# Mutations in a nanobody designed against a Gemmatimonadota chromo domain-containing protein

Target, a chromo domain-containing protein from Gemmatimonadota: MKDATLGGYIREHERPPAFEGRDGDSYTVEIITELSDEGTWCAYLFFLRWEGDEPIGHVESEYLVEAATEAAVRAEVGKLTLHEVRRVLDGLVSG

Starting nanobody (both chains are numbered sequentially): QVQLQESGGGLVQPGGSLRLSCAASGDISSFILAGWYRQSPGKQRELVATIIGDRKPYHVYSVKGRFTISRENAKNAWYLQMNSLKPEDTGVYYCHAKERRRPDSWGQGTQVTVSS

Here is the predicted structure of the unmutated complex.
């Protein structure tokens, strides 16, 4: 069974995936793109932390991808599998 | 650095309504979060409502069904419609924004007092 990718999940479900972090809380993830001062595009992951139905915080990864266009960086981050996205999240939260 | 300015606070009787407005100094289309917090005397600032991305509203349980958050990108503004106000809604209301890879931004606050 092939692991789903972040981009594939968003396209299929039309909503971000949710993860249980190592801290026991639920997180949803967004791909965030940004034009750098140097004229290149960067992308990273923004995680919104939920306790039940309440958004109680957020964490951000480092920049993961750099490329010439916004579409390119979004596509590259979207290739991350959901397992890889989970690993990024676990590196940001204390277990 | 985006600047945020609240308006629309005031004194209102229980059961009344107010509409808060947050005006931003720049384009809000890229904001990850645009929302409202409140602070009652002696308590920490708490979330009231936020819009996640461009169109995903969230309201905390204590205000769901009574308050409605909305966002108007063309005016670089978002709003909190507050209906069926209760004394426990009294506090200073702050608009809040989260831009990409920048610290959270806050307004200076507007007082809402619900009292007979």
């Amino acid at each position: 069974m092939k692991d789903a990718t972040l981009g594939g999940y968003i396209r299929e479900h039309e909503r971000p995936p949710a993860f249980e972090g190592r801290d026991g809380d639920s997180y949803t993830v967004e791909i965030i793109t940004e034009l750098s001062d140097e004229g290149t595009w960067c992308a990273y992951l923004f995680f919104l932390r939920w306790e039940g139905d309440e958004p109680i915080g957020h964490v951000e990864s480092e920049y993961l991808v750099e490329a010439a266009t916004e579409a390119a960086v979004r596509a590259e981050v979207g290739k991350l599998t959901l397992h890889e996205v989970r690993r990024v999240l676990d590196g940001l939260v204390s277990g | 650095q985006v600047q945020l300015q609240e308006s629309g606070g005031g004194l209102v009787q229980p059961g009344g309504s107010l509409r808060l407005s947050c005006a931003a100094s720049g384009d809000i289309s890229s904001f990850i979060l645009a929302g409202w917090y409140r602070q009652s005397p002696g308590k920490q600032r708490e979330l009231v409502a936020t819009i996640i991305g461009d169109r995903k509203p969230y309201h905390v349980y204590s205000v769901k069904g009574r308050f409605t958050i909305s966002r108007e990108n063309a005016k670089n503004a978002w709003y909190l419609q507050m209906n069926s106000l209760k004394p426990e809604d009294t506090g200073v209301y702050y608009c809040h924004a989260k831009e990409r890879r920048r610290p959270d931004s806050w307004g200076q606050g507007t007082q809402v007092t619900v009292s007979s």

Binding was never measured, and all structures and effects described here were computed.

## Gly53→Ala

Predicted binding to the target was improved under Gly53→Ala. Neither residue at this CDR2 position made a steady target contact, so contacts did not explain the gain, although alanine may have restricted the loop's flexibility. This mutant became the current lead.

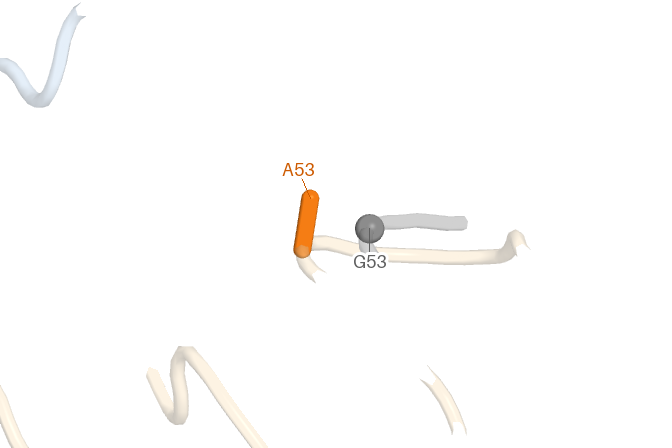
Gly53→Ala, with the old side chain in gray and the new one in orange; target residues, blue in these close-ups, are too distant to appear. Only one of the repeated predictions is pictured each time, with dashes for its possible hydrogen bonds; the description keeps to bonds found in a majority of the models.

## Ile32→Val + Tyr58→Ile

The Ile32→Val + Tyr58→Ile variant was predicted to bind about as well as the current lead. In CDR1, valine retained isoleucine's packing against target Ile32 and Phe46, and in CDR2, isoleucine replaced tyrosine against target Trp50. Both smaller side chains apparently still suited these nonpolar surfaces. Binder Arg100 gained contact with target Tyr44, while binder Ile52 left Trp50. Neither mutation was kept.

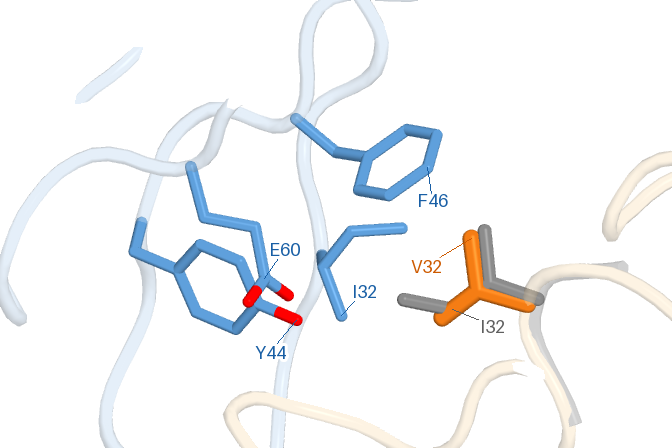
Ile32→Val with target Ile32, Tyr44, Phe46 and Glu60.

## Ile52→Tyr + Arg100→Gly

The binder with Ile52→Tyr + Arg100→Gly fell far short of the current lead in predicted binding. Ile52 in CDR2 had rested on target Leu48 and Trp50, and Arg100 in CDR3 had lain against target Ile32 and Glu34 while hydrogen bonding to the Thr33 backbone. The mutant could not be placed reliably and was discarded. Crowding by tyrosine or loss of the arginine side chain could have been responsible.

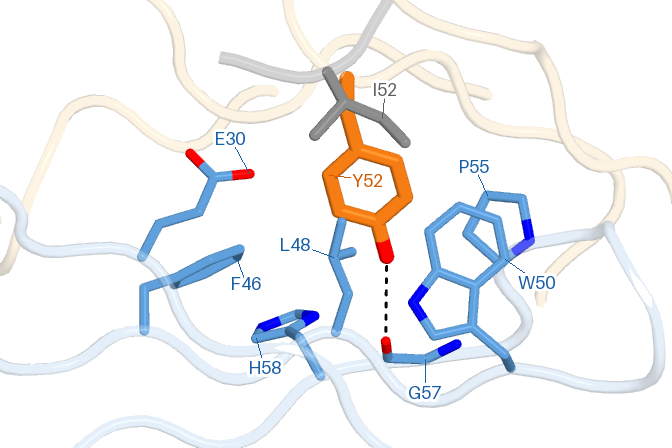
Ile52→Tyr with target residues including Phe46, Leu48, Trp50 and Pro55.

## Arg100→His

With Arg100→His in place, the binder was predicted to underperform the current lead. Its binding mode was uncertain, so no new contacts could be assigned. In this background, the shorter histidine may have failed to replace arginine's contacts along target Ile32 to Glu34. Arginine was retained.

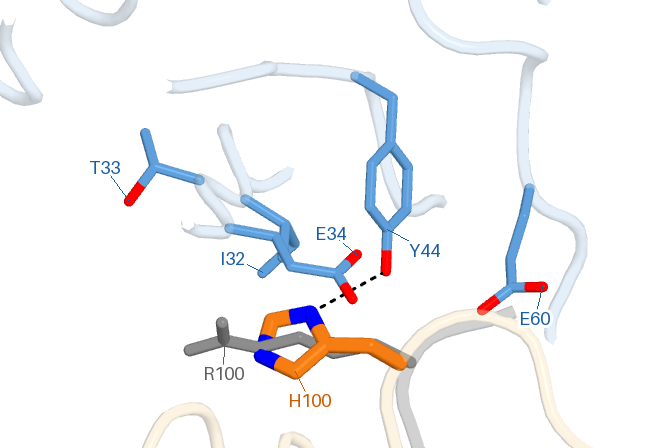
Arg100→His with target Ile32, Thr33, Glu34, Tyr44 and Glu60.

## Arg101→Ile

Arg101→Ile appeared to hurt predicted binding severely and was rejected. This CDR3 arginine had packed against target Tyr44 and Tyr63, with hydrogen bonds from its own backbone to Glu60 and to the backbone of Ser61. No dependable complex emerged with isoleucine, whose branch near the main chain may have hindered the loop's approach to Glu60.

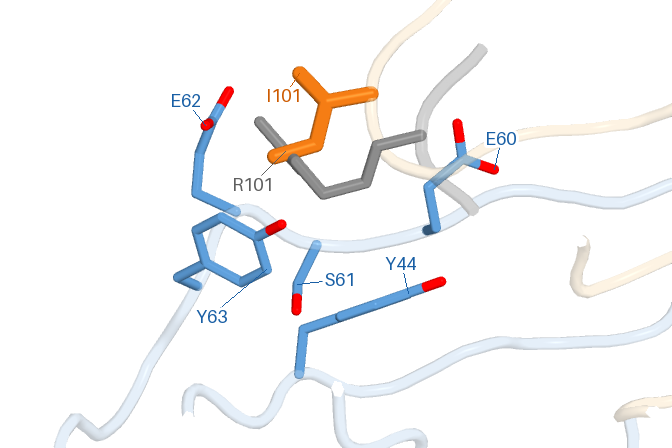
Arg101→Ile with target Tyr44, Glu60, Ser61, Glu62 and Tyr63.

## Tyr58→His + Arg101→Ser

Modelled binding was preserved under Tyr58→His + Arg101→Ser. Binder His58 kept tyrosine's contact with target Trp50 and also met Asp53, hydrogen bonding to its backbone. Ser101 gave up arginine's contacts with target Tyr44, Ser61 and Tyr63 but held the main-chain bond to Glu60.

Elsewhere, binder Leu47, Ile52 and Tyr61 reached target Glu54, Glu30 and Asp53, respectively, and binder Arg100 left target Ile32. Arginine was thus dispensable at position 101 in this pairing, perhaps because gains offset losses. The current lead was unchanged.

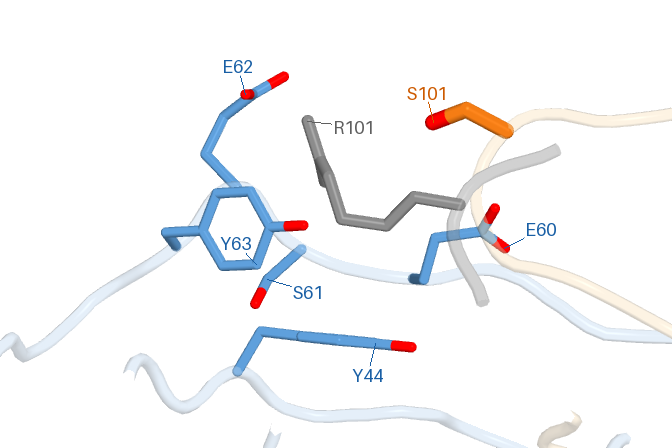
Arg101→Ser with target Tyr44, Glu60, Ser61, Glu62 and Tyr63.

## Leu33→Ile

The Leu33→Ile variant was predicted to bind better and became the current lead. In CDR1, leucine had packed against target Leu48, whereas isoleucine only grazed Phe46 and His58. Binder Arg55 gained a hydrogen bond to target Thr28, framework Leu47 met target Glu54, and binder Ile52 exchanged Trp50 for Pro55. The benefit may therefore have come from a resettling of neighboring residues.

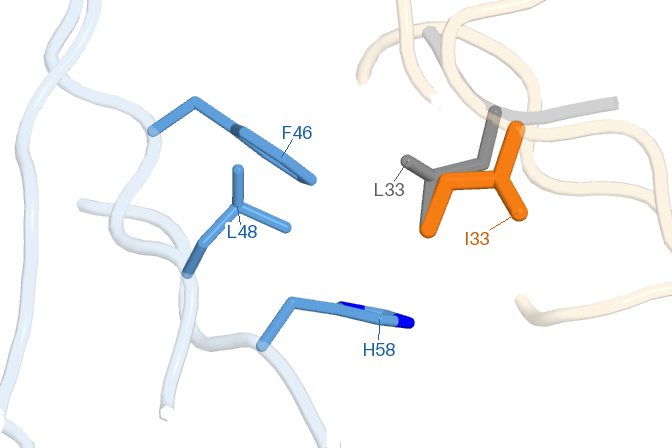
Leu33→Ile with target Phe46, Leu48 and His58.

## Asp104→Glu

The binder with Asp104→Glu underperformed the current lead in predicted binding. Aspartate in CDR3 had hydrogen bonded to target His58, while glutamate merely lay against it. The charge was unchanged, suggesting that the extra methylene group misplaced the carboxylate. The mutation was dropped.

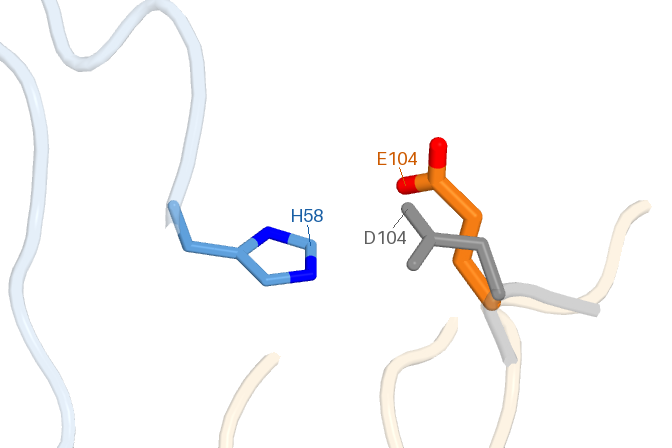
Asp104→Glu with target His58.

## Ile32→Arg + Ile33→Thr

With Ile32→Arg + Ile33→Thr in place, the binder was predicted to perform far worse than the current lead. Binder Ile32 had covered target Ile32 and Phe46, and Ile33 had lightly touched Phe46 and His58. The mutant had no well-defined placement and was set aside. Charged and polar groups probably suited this hydrophobic patch poorly, although the two effects were not separated.

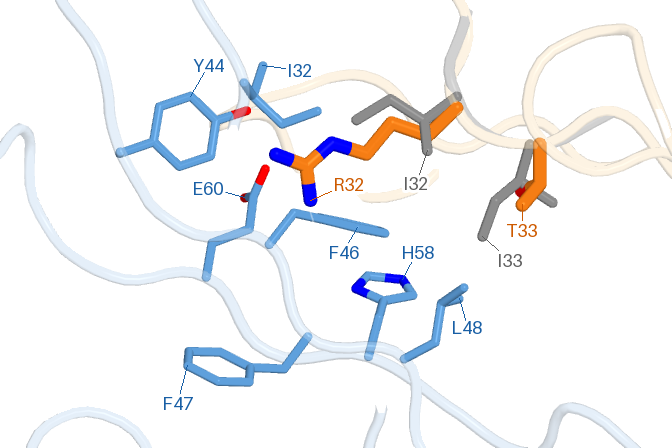
Ile32→Arg + Ile33→Thr, overlaid on the earlier design's pose, with target residues including Ile32, Phe46 and His58.

## Arg101→Asn

Arg101→Asn seemed highly detrimental to predicted binding and was not kept. In the current lead, arginine contacted target Tyr44, Glu60, Ser61 and Tyr63 and formed a salt bridge with Glu62. Asparagine gave no trustworthy complex. Like isoleucine, it may have been too short to replace these interactions yet bulkier near the backbone than the serine tolerated alongside Tyr58→His.

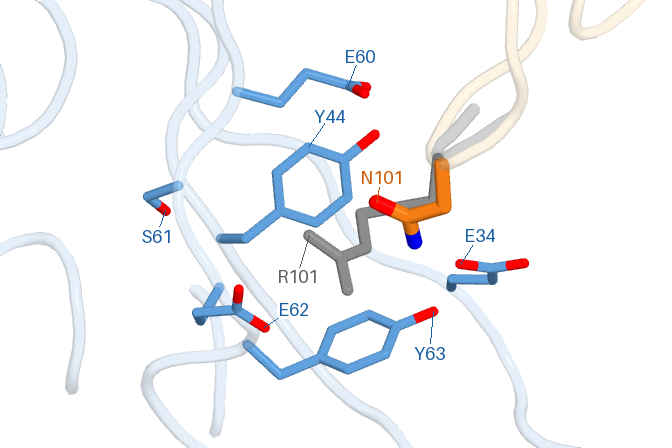
Arg101→Asn, overlaid on the earlier design's pose, with target residues including Tyr44, Glu60, Glu62 and Tyr63.

## Ile52→Glu + Arg100→His

Predicted binding was strongly impaired under Ile52→Glu + Arg100→His. Binder Ile52 had packed against target Leu48 and Pro55, and Arg100 had engaged target Ile32 and the Thr33 backbone. The mutant's position on the target was unresolved. A carboxylate would be costly to bury on this nonpolar surface, but Arg100→His had already been unfavorable alone and could have contributed. Both were discarded.

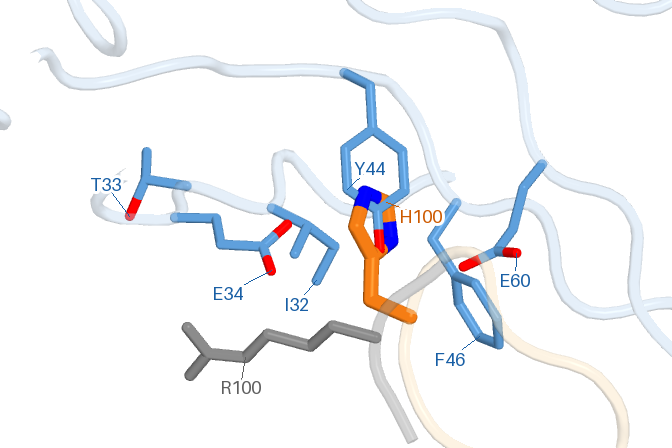
Arg100→His, overlaid on the earlier design's pose, with target residues including Ile32, Thr33, Glu34 and Tyr44.

## Asp104→Thr

The Asp104→Thr variant was predicted to bind far worse. Aspartate's hydrogen bond to target His58 could not be confirmed for threonine, as no reliable complex was obtained. Together with the glutamate mutant, this suggested that the site required both the carboxylate and the length of aspartate, which was retained.

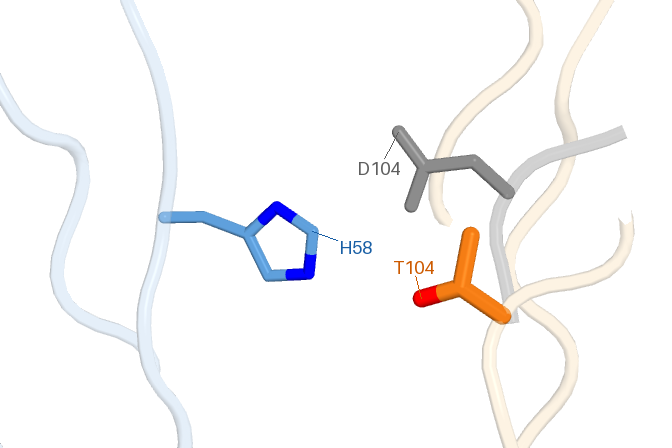
Asp104→Thr with target His58.

## Ile33→Phe + Arg55→His

The binder with Ile33→Phe + Arg55→His was predicted to trail the current lead by a wide margin. Ile33 had only brushed target Phe46 and His58. Arg55 in CDR2, however, had hydrogen bonded to target Thr28, paired with Glu30 and lain across Leu48 and Trp50. The mutant did not dock convincingly and was rejected. Histidine lacks arginine's reach and dependable charge, and phenylalanine may also have been too large.

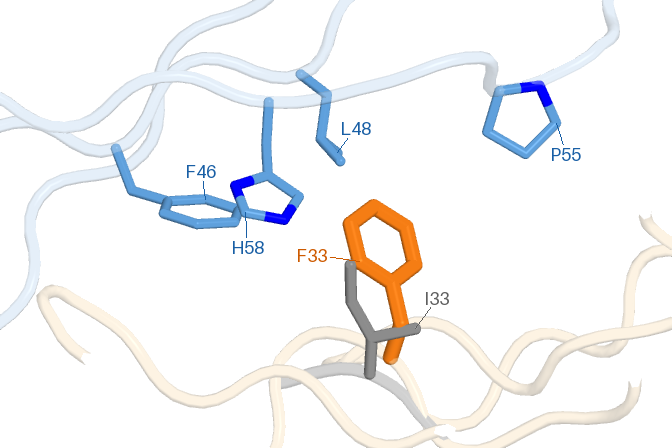
Ile33→Phe, overlaid on the earlier design's pose, with target Phe46, Leu48, Pro55 and His58.

## Glu99→Asp

With Glu99→Asp in place, predicted binding fell far below that of the current lead. Glu99 in CDR3 had made only marginal contact with target Glu60, and the aspartate mutant's placement was uncertain. So slight a contact did not explain the loss; an effect on loop shape was one possibility. Glutamate was retained.

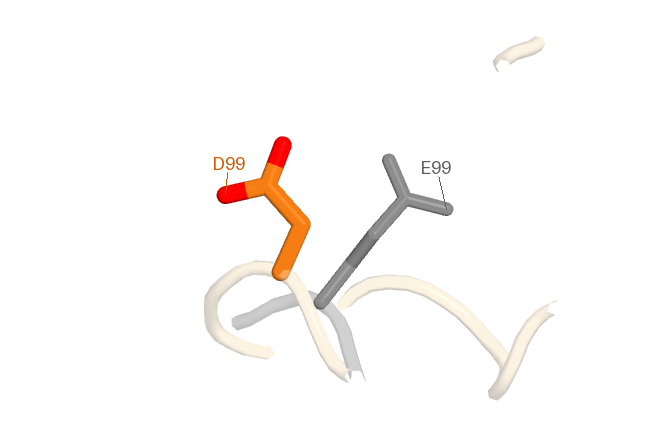
Glu99→Asp, with no target residue near enough to be drawn.

## Asp54→Arg + Arg100→His

Asp54→Arg + Arg100→His appeared to help predicted binding, and this mutant became the current lead. Position 54 in CDR2 had no persistent target contact before or after. His100 replaced arginine's contacts with target Ile32 and Thr33 by packing against Glu34 and hydrogen bonding to Tyr44.

Arg54 may have improved overall charge complementarity with this acidic target. However, it was never tested alone, and the earlier single Arg100→His mutant had lacked Leu33→Ile, so the gain could not be assigned to one mutation.

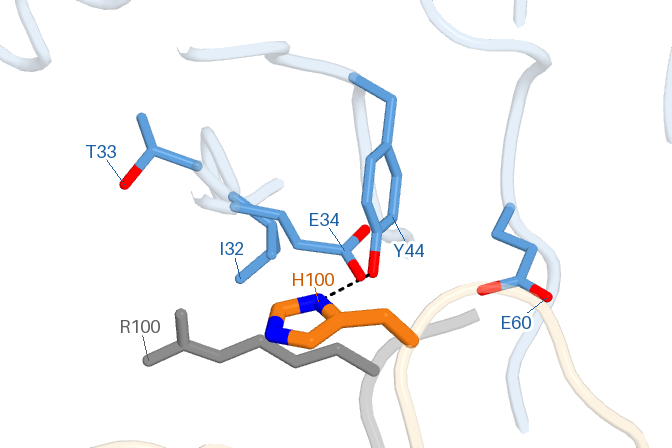
Arg100→His with target Ile32, Thr33, Glu34, Tyr44 and Glu60.

## Ser30→Arg + Arg101→Gly

Computed binding was improved under Ser30→Arg + Arg101→Gly. Ser30 in CDR1 had made no lasting contact, whereas arginine lay along target Glu34, hydrogen bonded to the Leu35 backbone and formed a salt bridge with Asp37. Gly101 kept the main-chain bond to target Glu60 but lost arginine's other contacts, including the Glu62 salt bridge.

Binder His100 left target Glu34 and traded its hydrogen bond to Tyr44 for packing. Binder Ile32 and Ile33 gained packing on target Ile32 and His58, respectively, while binder Lys98 left Phe46. Arg30 plausibly added an anchor while glycine made room for His100. Both mutations entered the current lead.

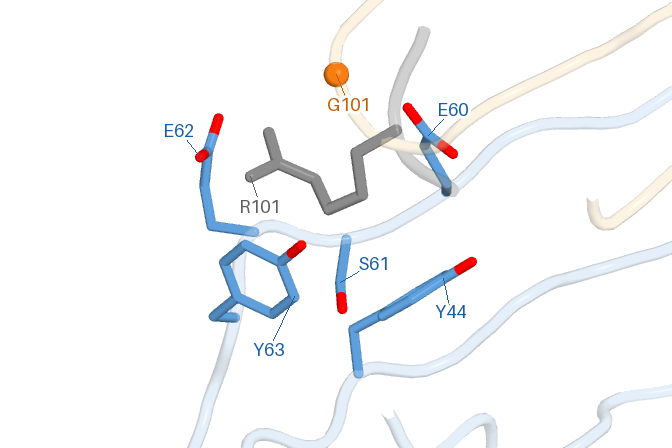
Arg101→Gly with target Tyr44, Glu60, Ser61, Glu62 and Tyr63.

## Arg55→Thr + Lys98→Ile

The Arg55→Thr + Lys98→Ile variant was predicted to bind much more weakly. Arg55 had paired with target Glu30 while contacting Thr28, Leu48 and Trp50. Lys98 in CDR3 had packed against target His58 and paired with Glu60. No credible complex resulted, plausibly because neither short, neutral replacement could form a salt bridge, though their separate costs were unknown. Neither was kept.

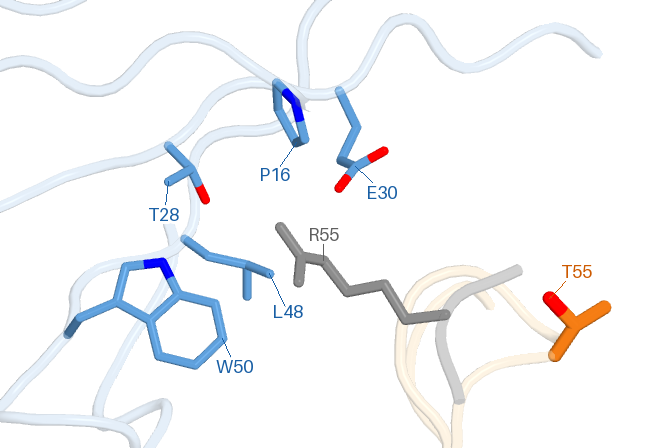
Arg55→Thr, overlaid on the earlier design's pose, with target Pro16, Thr28, Glu30, Leu48 and Trp50.

## Tyr58→Phe

The binder with Tyr58→Phe roughly matched the current lead in predicted binding. Tyrosine by then rested against target Asp53, Glu54 and Pro55, and phenylalanine did the same, suggesting that the hydroxyl contributed little. Tyrosine was retained.

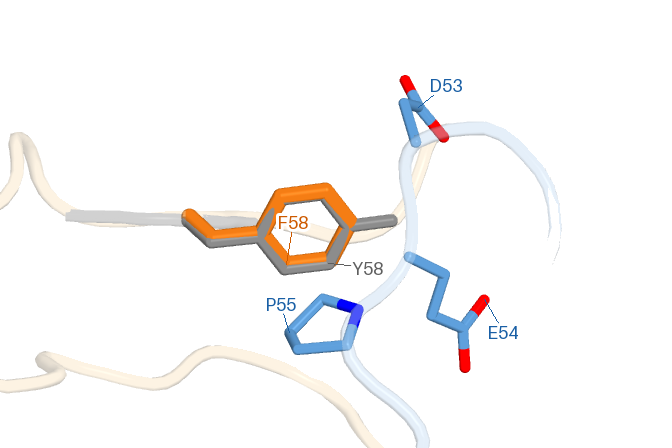
Tyr58→Phe with target Asp53, Glu54 and Pro55.

## Final design and features favored by the predictions

The best design carried Ser30→Arg + Leu33→Ile + Gly53→Ala + Asp54→Arg + Arg100→His + Arg101→Gly. It was predicted to bind far better than the starting nanobody, with a confidently modelled interface.

Final sequence: QVQLQESGGGLVQPGGSLRLSCAASGDISRFIIAGWYRQSPGKQRELVATIIARRKPYHVYSVKGRFTISRENAKNAWYLQMNSLKPEDTGVYYCHAKEHGRPDSWGQGTQVTVSS

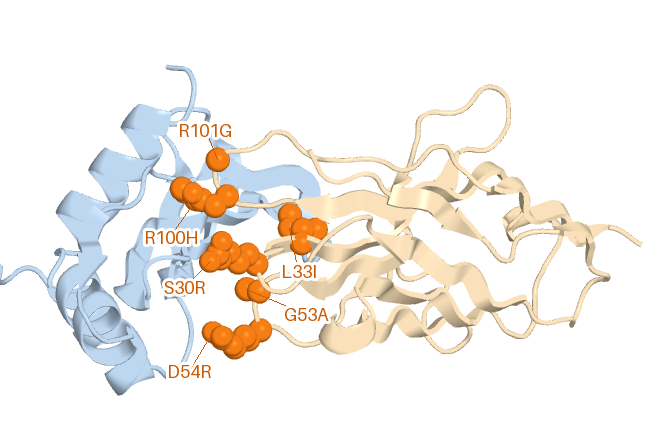
The final complex, with the target in pale blue, the binder in pale orange and side chains that differ from the start as orange spheres.

The predictions favored medium-sized aliphatic residues at binder positions 32, 33 and 52, covering target Ile32, Phe46, Leu48 and Pro55. Mutants that introduced charged, polar or aromatic residues there fared poorly, although each carried a second mutation. Binder position 58 was more permissive, accepting phenylalanine alone and isoleucine or histidine in pairs.

Around this hydrophobic center, the models favored long, positively charged side chains: binder Arg30, Arg55 and Lys98 paired with target Asp37, Glu30 and Glu60, respectively. Binder Arg54 was a less certain asset, since it lay near the like charge of target Arg74.

In CDR3, the favored arrangement placed Asp104 against target His58 and the backbone of residue 101 against target Glu60. With glycine at 101, binder His100 occupied much of the site vacated by Arg101, contacting target Tyr44, Glu60, Ser61, Glu62 and Tyr63. The predictions argued against isoleucine or asparagine at 101, and against even conservative changes to binder Glu99 or Asp104.